# Designing a minibinder against a tail-specific protease domain

How does a small protein grip a surface that mixes exposed backbone, oily side chains and charge? Backbone groups need hydrogen-bond partners, nonpolar patches need close packing, and charges are costly to strip of water. Our target, a bacterial tail-specific protease domain-containing protein, presents all of these to a 92-residue minibinder.

Target sequence: MRGNSGGYLEAAVYVTSRWIGEDVITIEQDSKGEQENFYGQGKKSLDGIPTIVLINQGTASGSEIVAGALRDYGMAETVGMQTFGKGSVQQMENLKDGSAVKITVAEWLTPNGTSFNENGLAPDYEVEMTGDDYNEDRDPQLDKALEILLTN

Starting binder: SRDDRRIVVIIPLFNDDDTDVVLLFRFPPDKERAELLRELVRKYLRVFDDAEDDEELEEVVDELADEAAPAGFELFAVFRFDGKAVVLIDDD

Co-folded model of the target and the binder:
């Protein structure tokens, strides 16, 4: 994961920078409790634009970083369902017998220091997607997001 | 006035095995566009789900961007969180 994790972290930082500029996007906290801040790398070109992030049980990792940062800074609200809670930084370790195991070496925190590992992020506006919604091509989560954005 | 106003919706797709695709649309706040956006996202949700590698994903992104622009949606960013990002940023 960490070998290519610069990609998803870098992407999350890049996206979020458009709202928050050079401020802290996420924090990596290791098992000893030592923290490393990851800063935005861009202009606040989208600061002030009304923004909604859709989230659900499948939302994980990089998407949780983006959602958590934008919400912590008040740049976006979230609509949908509780996220998966995949906020661990993992490293693959090869074993003598040729097998491998993933070892968690750190966790991601939001800019306010909130861990979303295992618990995920709760939505600001909880909206379920039912089996009937899926089968009938309805998207109440997107509908709610647009309702909020169109009335502001 | 509302003439120049834009809104952003961030829509994550593909969420198994730490692979996320995130779509970022910027567009004028317009009720007719809400239905069109839903239809567009629905159409491409299954196409994104079926993409097997980075090259197929990039082709899908190009197709989505080409379809979105005439409909009035600016797809201005697409990200994969497994180590590559496909980015369609409008710096202006």

Every structure and outcome here is a computational prediction, not a measurement. Each mutant is built from, and compared with, the best design so far, which we call the parent sequence. Edits are always made in the binder.

## Mutant 1

With glycine in place of Ile7, asparagine in place of Asp17 and glycine in place of Pro29, predicted binding is preserved. Ile7's packing against the target's Pro50 and Leu149 is largely lost, while the other edited positions have little contact either way. The binder's Phe27 now reaches Leu149, which may compensate. The parent sequence stays.

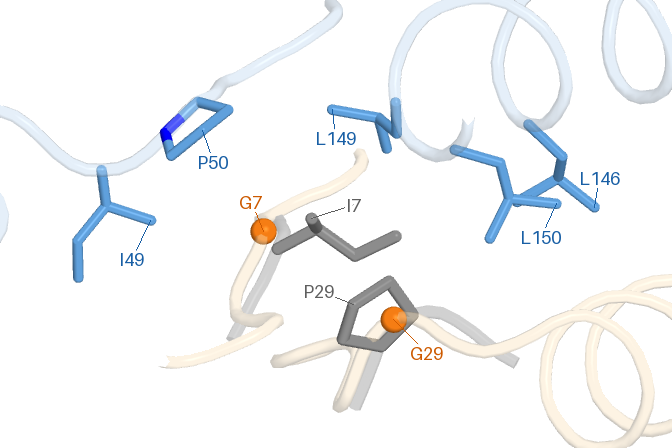
Glycines in place of Ile7 and Pro29 near the target's Pro50, Leu149 and Leu150, with old side chains gray, new ones orange and target residues blue. These views use one predicted model apiece and draw its polar contacts as dashes; the text goes by what most predictions agree on, which may be fewer bonds.

## Mutant 2

When asparagine in place of Arg38, tyrosine in place of Phe81 and tyrosine in place of Ala85 are introduced, the predicted complex is far weaker. In the parent sequence, Arg38 forms a salt bridge with the target's Asp143, and Phe81 lies against the target's Tyr8, Ala11 and Gly62. Lost charge or added bulk could be responsible, but the mutant cannot be placed reliably enough to say. We discard it.

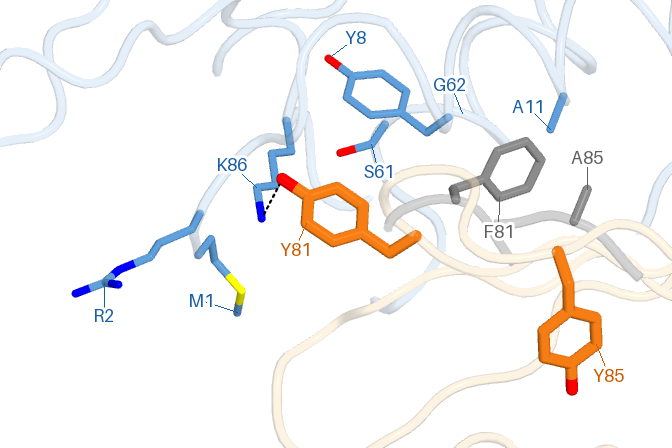
Tyrosines in place of Phe81 and Ala85, with the target's Tyr8, Ala11, Ser61 and Gly62.

## Mutant 3

Glutamate in place of Arg6 brings a predicted gain in complex formation. The loop arginine rested on the target's Ile49, which glutamate only grazes. Elsewhere, the binder's Arg38 and Val41 settle on the target's Leu146 and Leu142. The local contacts do not explain the gain, though the charge reversal may help seat the binder. This becomes the parent sequence.

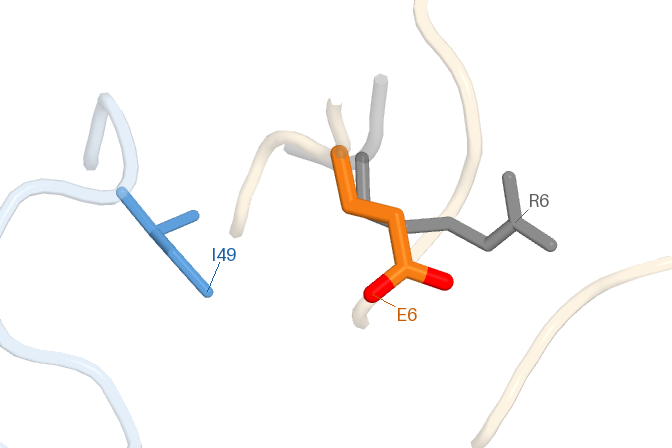
Glutamate in place of Arg6, beside the target's Ile49.

## Mutant 4

Valine in place of Asn15, leucine in place of Lys31 and lysine in place of Asp92 add up to a predicted loss for binding. Asn15 lay against the target's Gly58, while Lys31 and Asp92 only skimmed the surface. None of the replacements holds a contact. Losing the Gly58 contact is one possible cause, and we keep the parent sequence.

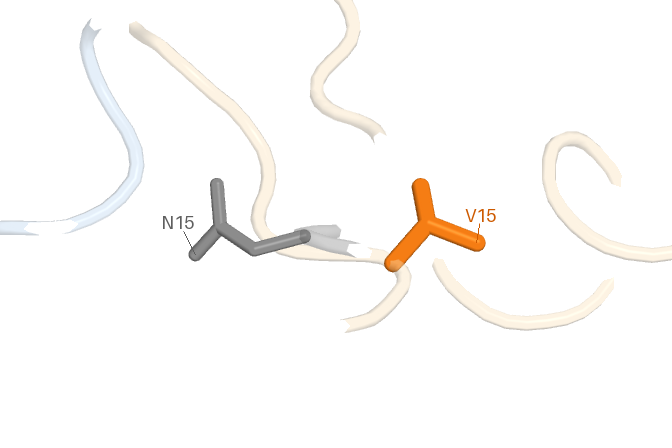
Valine in place of Asn15, with the old binder overlaid on the new pose and no target residue near enough to draw.

## Mutant 5

The binder bearing phenylalanine in place of Asp30, histidine in place of Val41 and lysine in place of Phe79 is predicted to underperform the parent sequence. His41 keeps contact with the target's Leu142 and adds a hydrogen bond to its Asp139, while Phe30 finds no partner. Phe79 covered the target's Ala11, Gly62, Ser63 and Val66, but lysine leaves that patch and the binder shifts. A charge probably suits this largely nonpolar spot poorly. The edits are dropped.

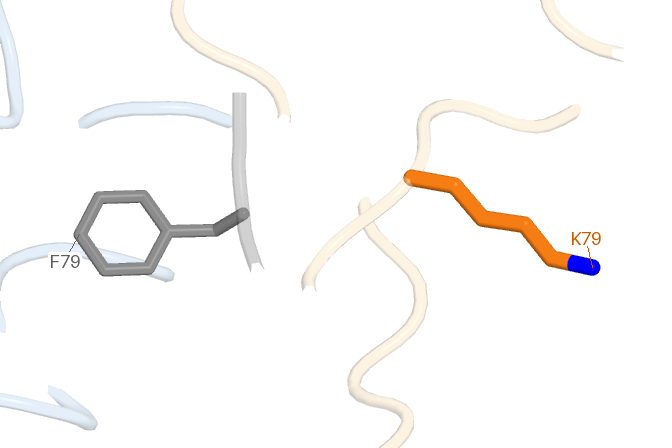
Lysine in place of Phe79, with the old binder overlaid on the new pose and no target residue within drawing range.

## Mutant 6

With serine in place of Pro12 and methionine in place of Arg42, predicted binding is impaired. Proline packed against the target's Leu54, which the small, polar serine hardly reaches. Methionine still lies on the target's Asp137 but offers it no opposite charge. Either edit could account for the loss, and neither is kept.

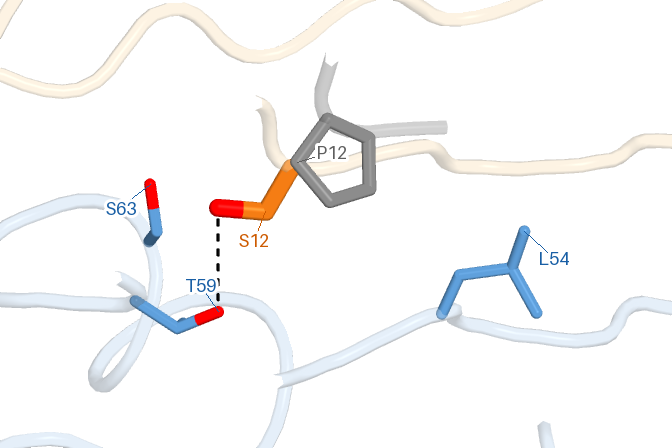
Serine in place of Pro12, with the target's Leu54, Thr59 and Ser63.

## Mutant 7

When isoleucine in place of Pro12, alanine in place of Asp30 and tyrosine in place of Leu45 are introduced, the modelled complex is far weaker. Isoleucine only brushes the target's Leu54, and the binder's Phe79 leaves the target's Gly62 and Ser63. Ala30 and Tyr45 contribute little contact, like the residues they replace. Branching close to the backbone may fit position 12 badly, although these changes hardly explain so large a drop. The parent sequence stands.

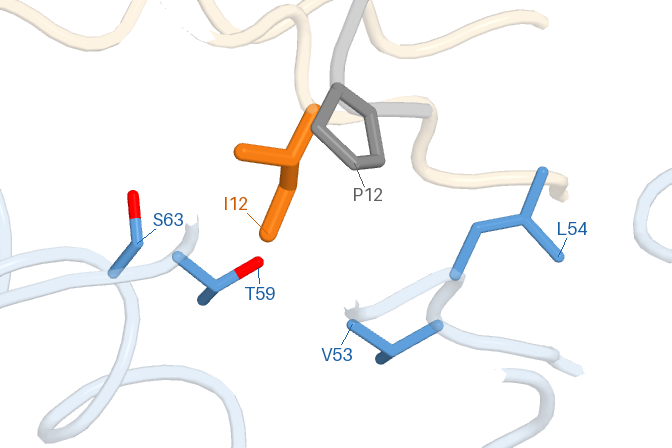
Isoleucine in place of Pro12, with the target's Val53, Leu54, Thr59 and Ser63.

## Mutant 8

Lysine in place of Val8, tyrosine in place of Phe79 and valine in place of Ile89 bring a large predicted loss in complex formation. No dependable pose emerges, so we reason from the parent sequence. There, Phe79 and Ile89 both pack on the target, and Val8 pairs its backbone with the target's Pro50 and Ile52 while its side chain meets Trp19 and Thr51. Burying lysine there is likely costly, though its effect is not isolated. We discard the mutant.

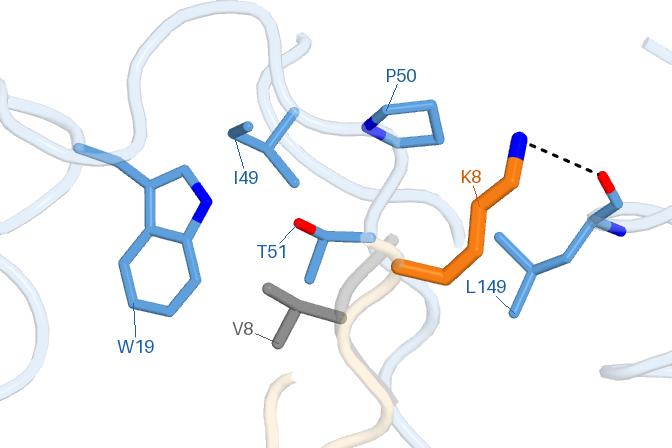
Lysine in place of Val8, with the target's Trp19, Ile49, Pro50 and Thr51.

## Mutant 9

Methionine in place of Phe81 is, by prediction, a non-event for binding. By this stage the ring rests only on the target's Ser61, and methionine holds no lasting contact. The binder shifts, and its Asp20 gains a hydrogen bond to the backbone of the target's Gly62. The ring appears dispensable here, but the parent sequence stays.

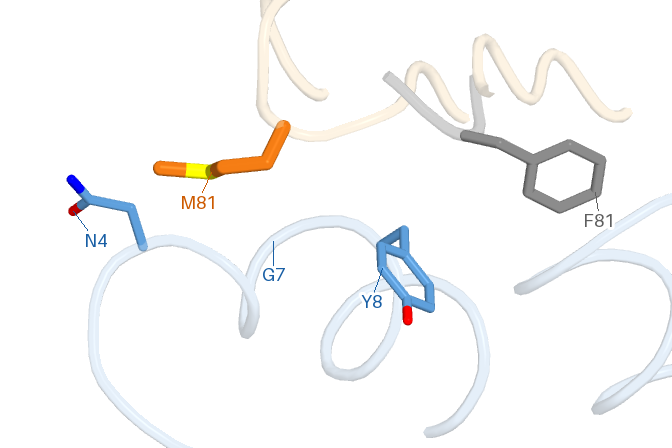
Methionine in place of Phe81 near the target's Asn4, Gly7 and Tyr8, with the old binder overlaid on the new pose.

## Mutant 10

The binder bearing threonine in place of Asp20 and glutamine in place of Gly83 is predicted to underperform the parent sequence. Threonine, like aspartate, only grazes the target's Ser63. Glutamine adds a hydrogen bond to the backbone of the target's Asn4, but the binder's Phe79 and Arg38 lose packing. Removing a flexible loop glycine, or the charge at position 20, may cost more than the new bond returns. Both edits are dropped.

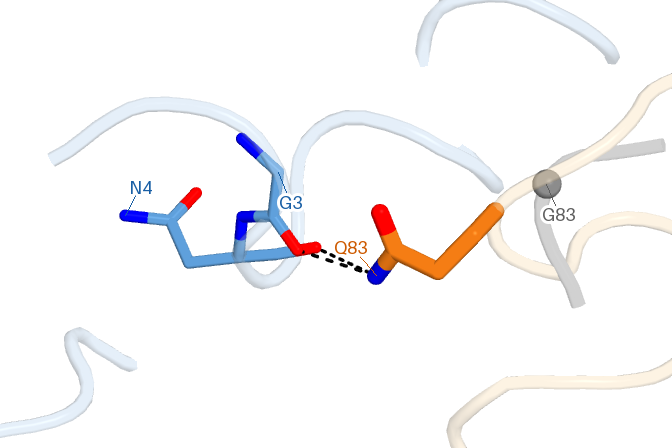
Glutamine in place of Gly83 near the target's Gly3 and Asn4, with the old binder overlaid on the new pose.

## Mutant 11

With tyrosine in place of Val9, predicted binding is severely impaired. Valine sat lightly against the target's Ile52, Leu142, Leu146 and Leu149. Tyrosine packs on Leu142 and Leu146, but the binder shifts, its Ile11 leaving the target's Leu54 and its Arg38 leaving Leu146. The ring probably acts as a wedge, gaining contact for itself at its neighbors' expense. We keep valine.

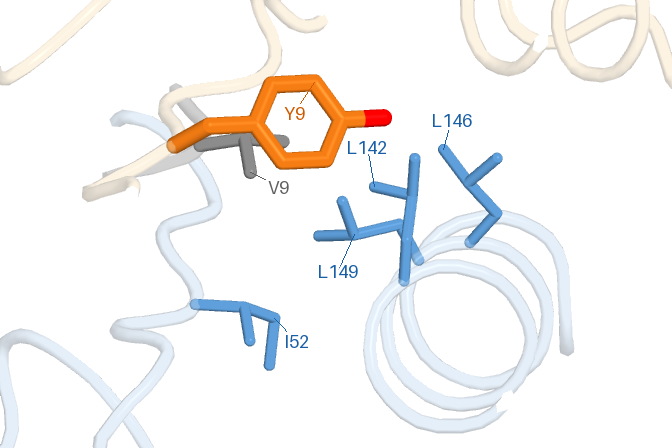
Tyrosine in place of Val9, among the target's Ile52, Leu142, Leu146 and Leu149.

## Mutant 12

When glutamate in place of Asp20 and isoleucine in place of Val78 are introduced, the predicted complex is tighter. Aspartate scarcely reached the target's Ser63. Glutamate, one methylene longer, hydrogen-bonds to that side chain and to the backbone of the target's Gly62 and Ser63. These residues begin a helix, where free backbone NH groups welcome a carboxylate. That reach is the likelier cause, although Ile78 also begins to graze the target's Ala11. Both edits enter the parent sequence.

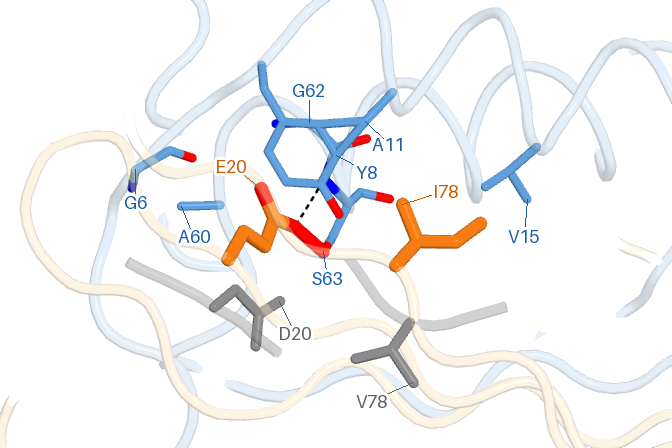
Glutamate in place of Asp20 and isoleucine in place of Val78 near the target's Ala11, Gly62 and Ser63, with the old binder overlaid on the new pose.

## Mutant 13

Glutamine in place of Arg42, arginine in place of Leu45 and methionine in place of Arg80 bring a predicted gain in complex formation. Gln42 stays against the target's Asp137. Arg45 keeps leucine's contact with the target's Tyr134 and adds a salt bridge to its Asp139. Met80 packs on the target's Tyr8 and Gly62, where arginine made only a glancing contact. As the binder shifts, its Glu20 moves its backbone hydrogen bonding to the target's Ala60. Better charge pairing and nonpolar packing may both contribute, and all three edits are carried forward.

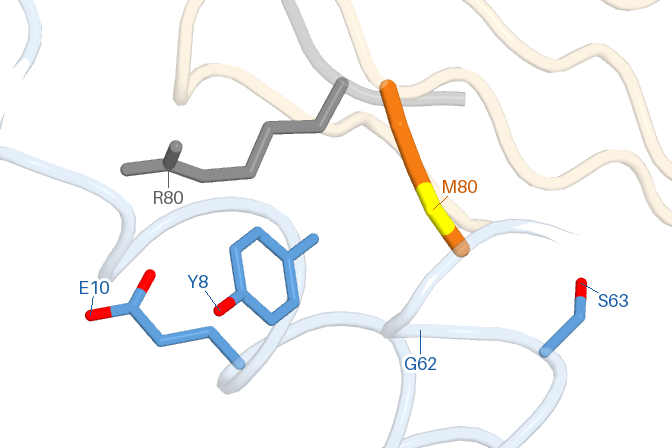
Methionine in place of Arg80, with the target's Tyr8, Glu10, Gly62 and Ser63.

## Mutant 14

Histidine in place of Ser1 makes no predicted difference to binding. Neither residue engages the target, as is common at a chain terminus. The parent sequence stays.

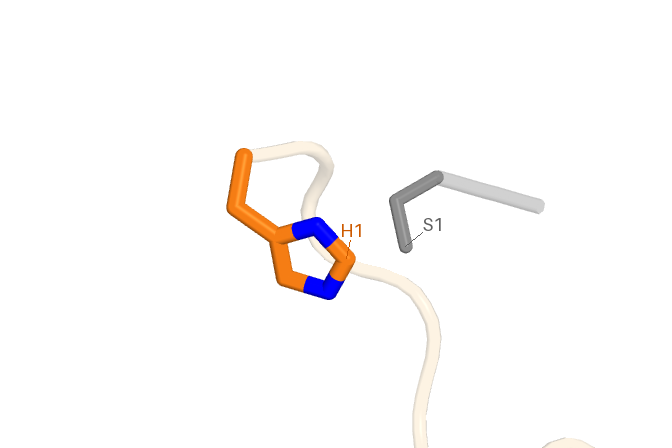
Histidine in place of Ser1, with the old binder overlaid on the new pose and no target residue near enough to draw.

## Mutant 15

The binder bearing histidine in place of Ser1, leucine in place of Pro12 and leucine in place of Val22 is predicted to perform like the parent sequence. His1 remains free. Leu12 trades the target's Leu54 for its Thr59 and Ser63, and Leu22 reaches its Val15 and Val66, but the binder's Asn15 loses its hold on the target's Gly58. Gains and losses seem to cancel, so proline is not essential here. The edits are not kept.

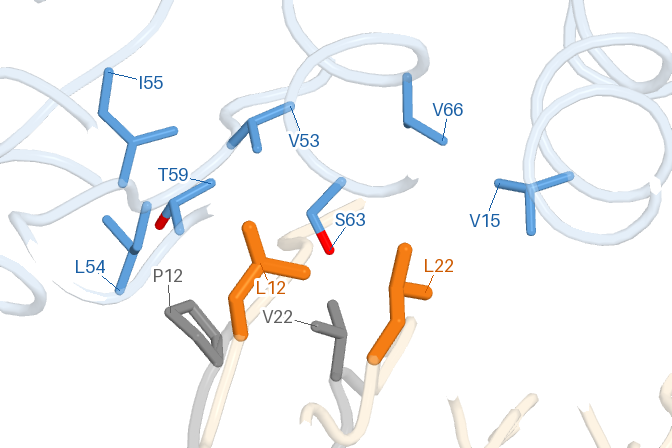
Leucines in place of Pro12 and Val22, with the target's Val15, Leu54, Thr59, Ser63 and Val66.

## Mutant 16

With leucine in place of Val87, tyrosine in place of Leu88 and tryptophan in place of Ile89, predicted binding is preserved. Leu87 still covers the target's Ala11 and Tyr14, and Trp89 meets its Tyr14, Val15 and Arg18, as isoleucine did. New hydrogen bonds reach the target's Gly3 and Arg2, while the binder's Asn15 again releases the target's Gly58. This edge seems to accept bulk without rewarding it, and we keep the parent sequence.

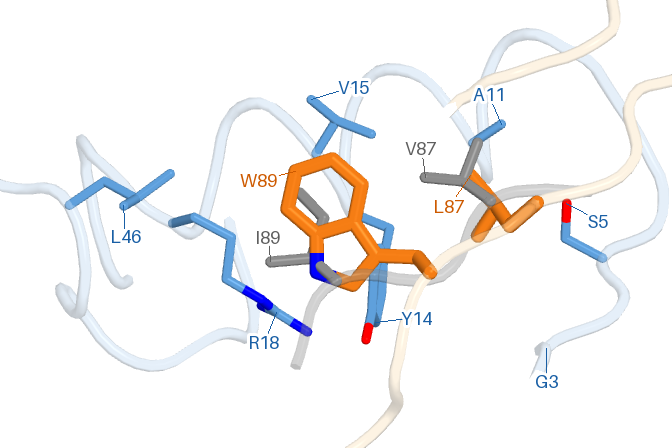
Leucine in place of Val87 and tryptophan in place of Ile89, with the target's Ala11, Tyr14, Val15 and Arg18.

## Mutant 17

When histidine in place of Ser1 and alanine in place of Pro29 are introduced, the modelled complex is about as tight as before. Position 1 stays out of contact, and alanine skims the target's Leu150 much as proline did. Both positions look peripheral. The parent sequence stands.

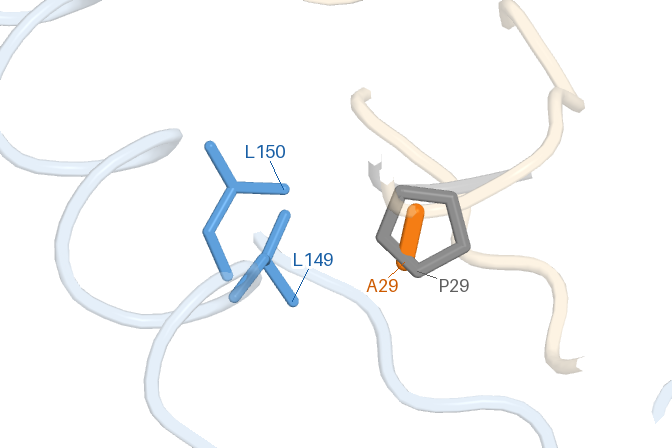
Alanine in place of Pro29, near the target's Leu149 and Leu150.

## Mutant 18

Phenylalanine in place of Val8 brings a predicted loss in complex formation. The ring retains valine's contacts, including the backbone pairing, and also reaches the target's Leu46. Farther away, the binder's Arg38 slips from the target's Leu146 to Leu142, and its Val87 leaves the target's Val15. The contacts give no clear cause, though the ring may crowd a site sized for valine. The edit is dropped.

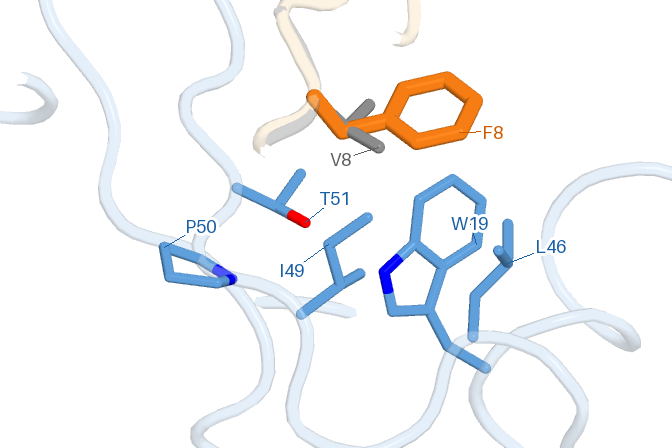
Phenylalanine in place of Val8, with the target's Trp19, Leu46, Ile49 and Thr51.

## The final design

The best design is mutant 13, which carries Glu6, Glu20, Gln42, Arg45, Ile78 and Met80. It is predicted to bind far better than the starting binder, with a confidently modelled interface.

Final binder: SRDDREIVVIIPLFNDDDTEVVLLFRFPPDKERAELLRELVQKYRRVFDDAEDDEELEEVVDELADEAAPAGFELFAIFMFDGKAVVLIDDD

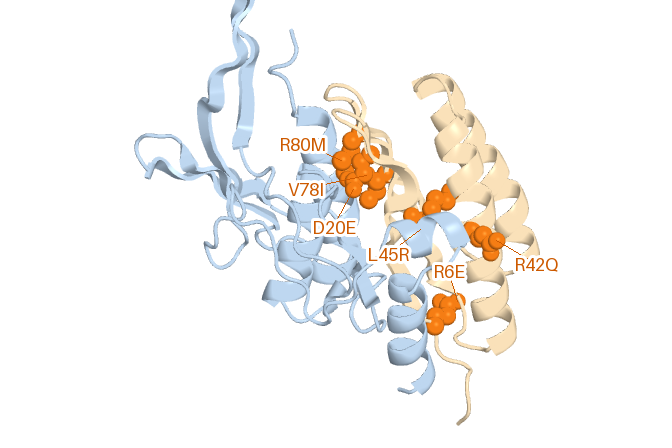
The final complex, with the target pale blue, the binder pale orange and side chains that differ from the start as orange spheres.

## What this target wants

The predictions favor a binder strand that pairs with the target's backbone at Pro50, Ile52 and Leu54. The binder's Val8 and Ile10 make these bonds and, with its Leu24, cover the target's Trp19. Compact nonpolar side chains suit positions 8 and 9, where an aromatic ring alone lowers predicted binding.

On one flank, the models favor a helix that packs on the target's Leu142 and Leu146 and offers arginines at positions 38, 45 and 46 to the target's Asp143, Asp139 and Asp137. On the other, they favor nonpolar residues at binder positions 78, 80, 87 and 89, covering the target's Tyr8, Ala11, Tyr14 and Val15. Position 20 appears to need an acid long enough to reach the target's Ala60 and Ser63. Glutamate is also preferred to arginine at position 6, for reasons that remain unclear.

On the weaker evidence of combined edits, the predictions argue against lysine at positions 8 and 79, and against serine or isoleucine at position 12. Positions 1 and 29 look tolerant. Above all, avoid adding bulk just to collect contacts, since the models favor side chains that fit without displacing their neighbors.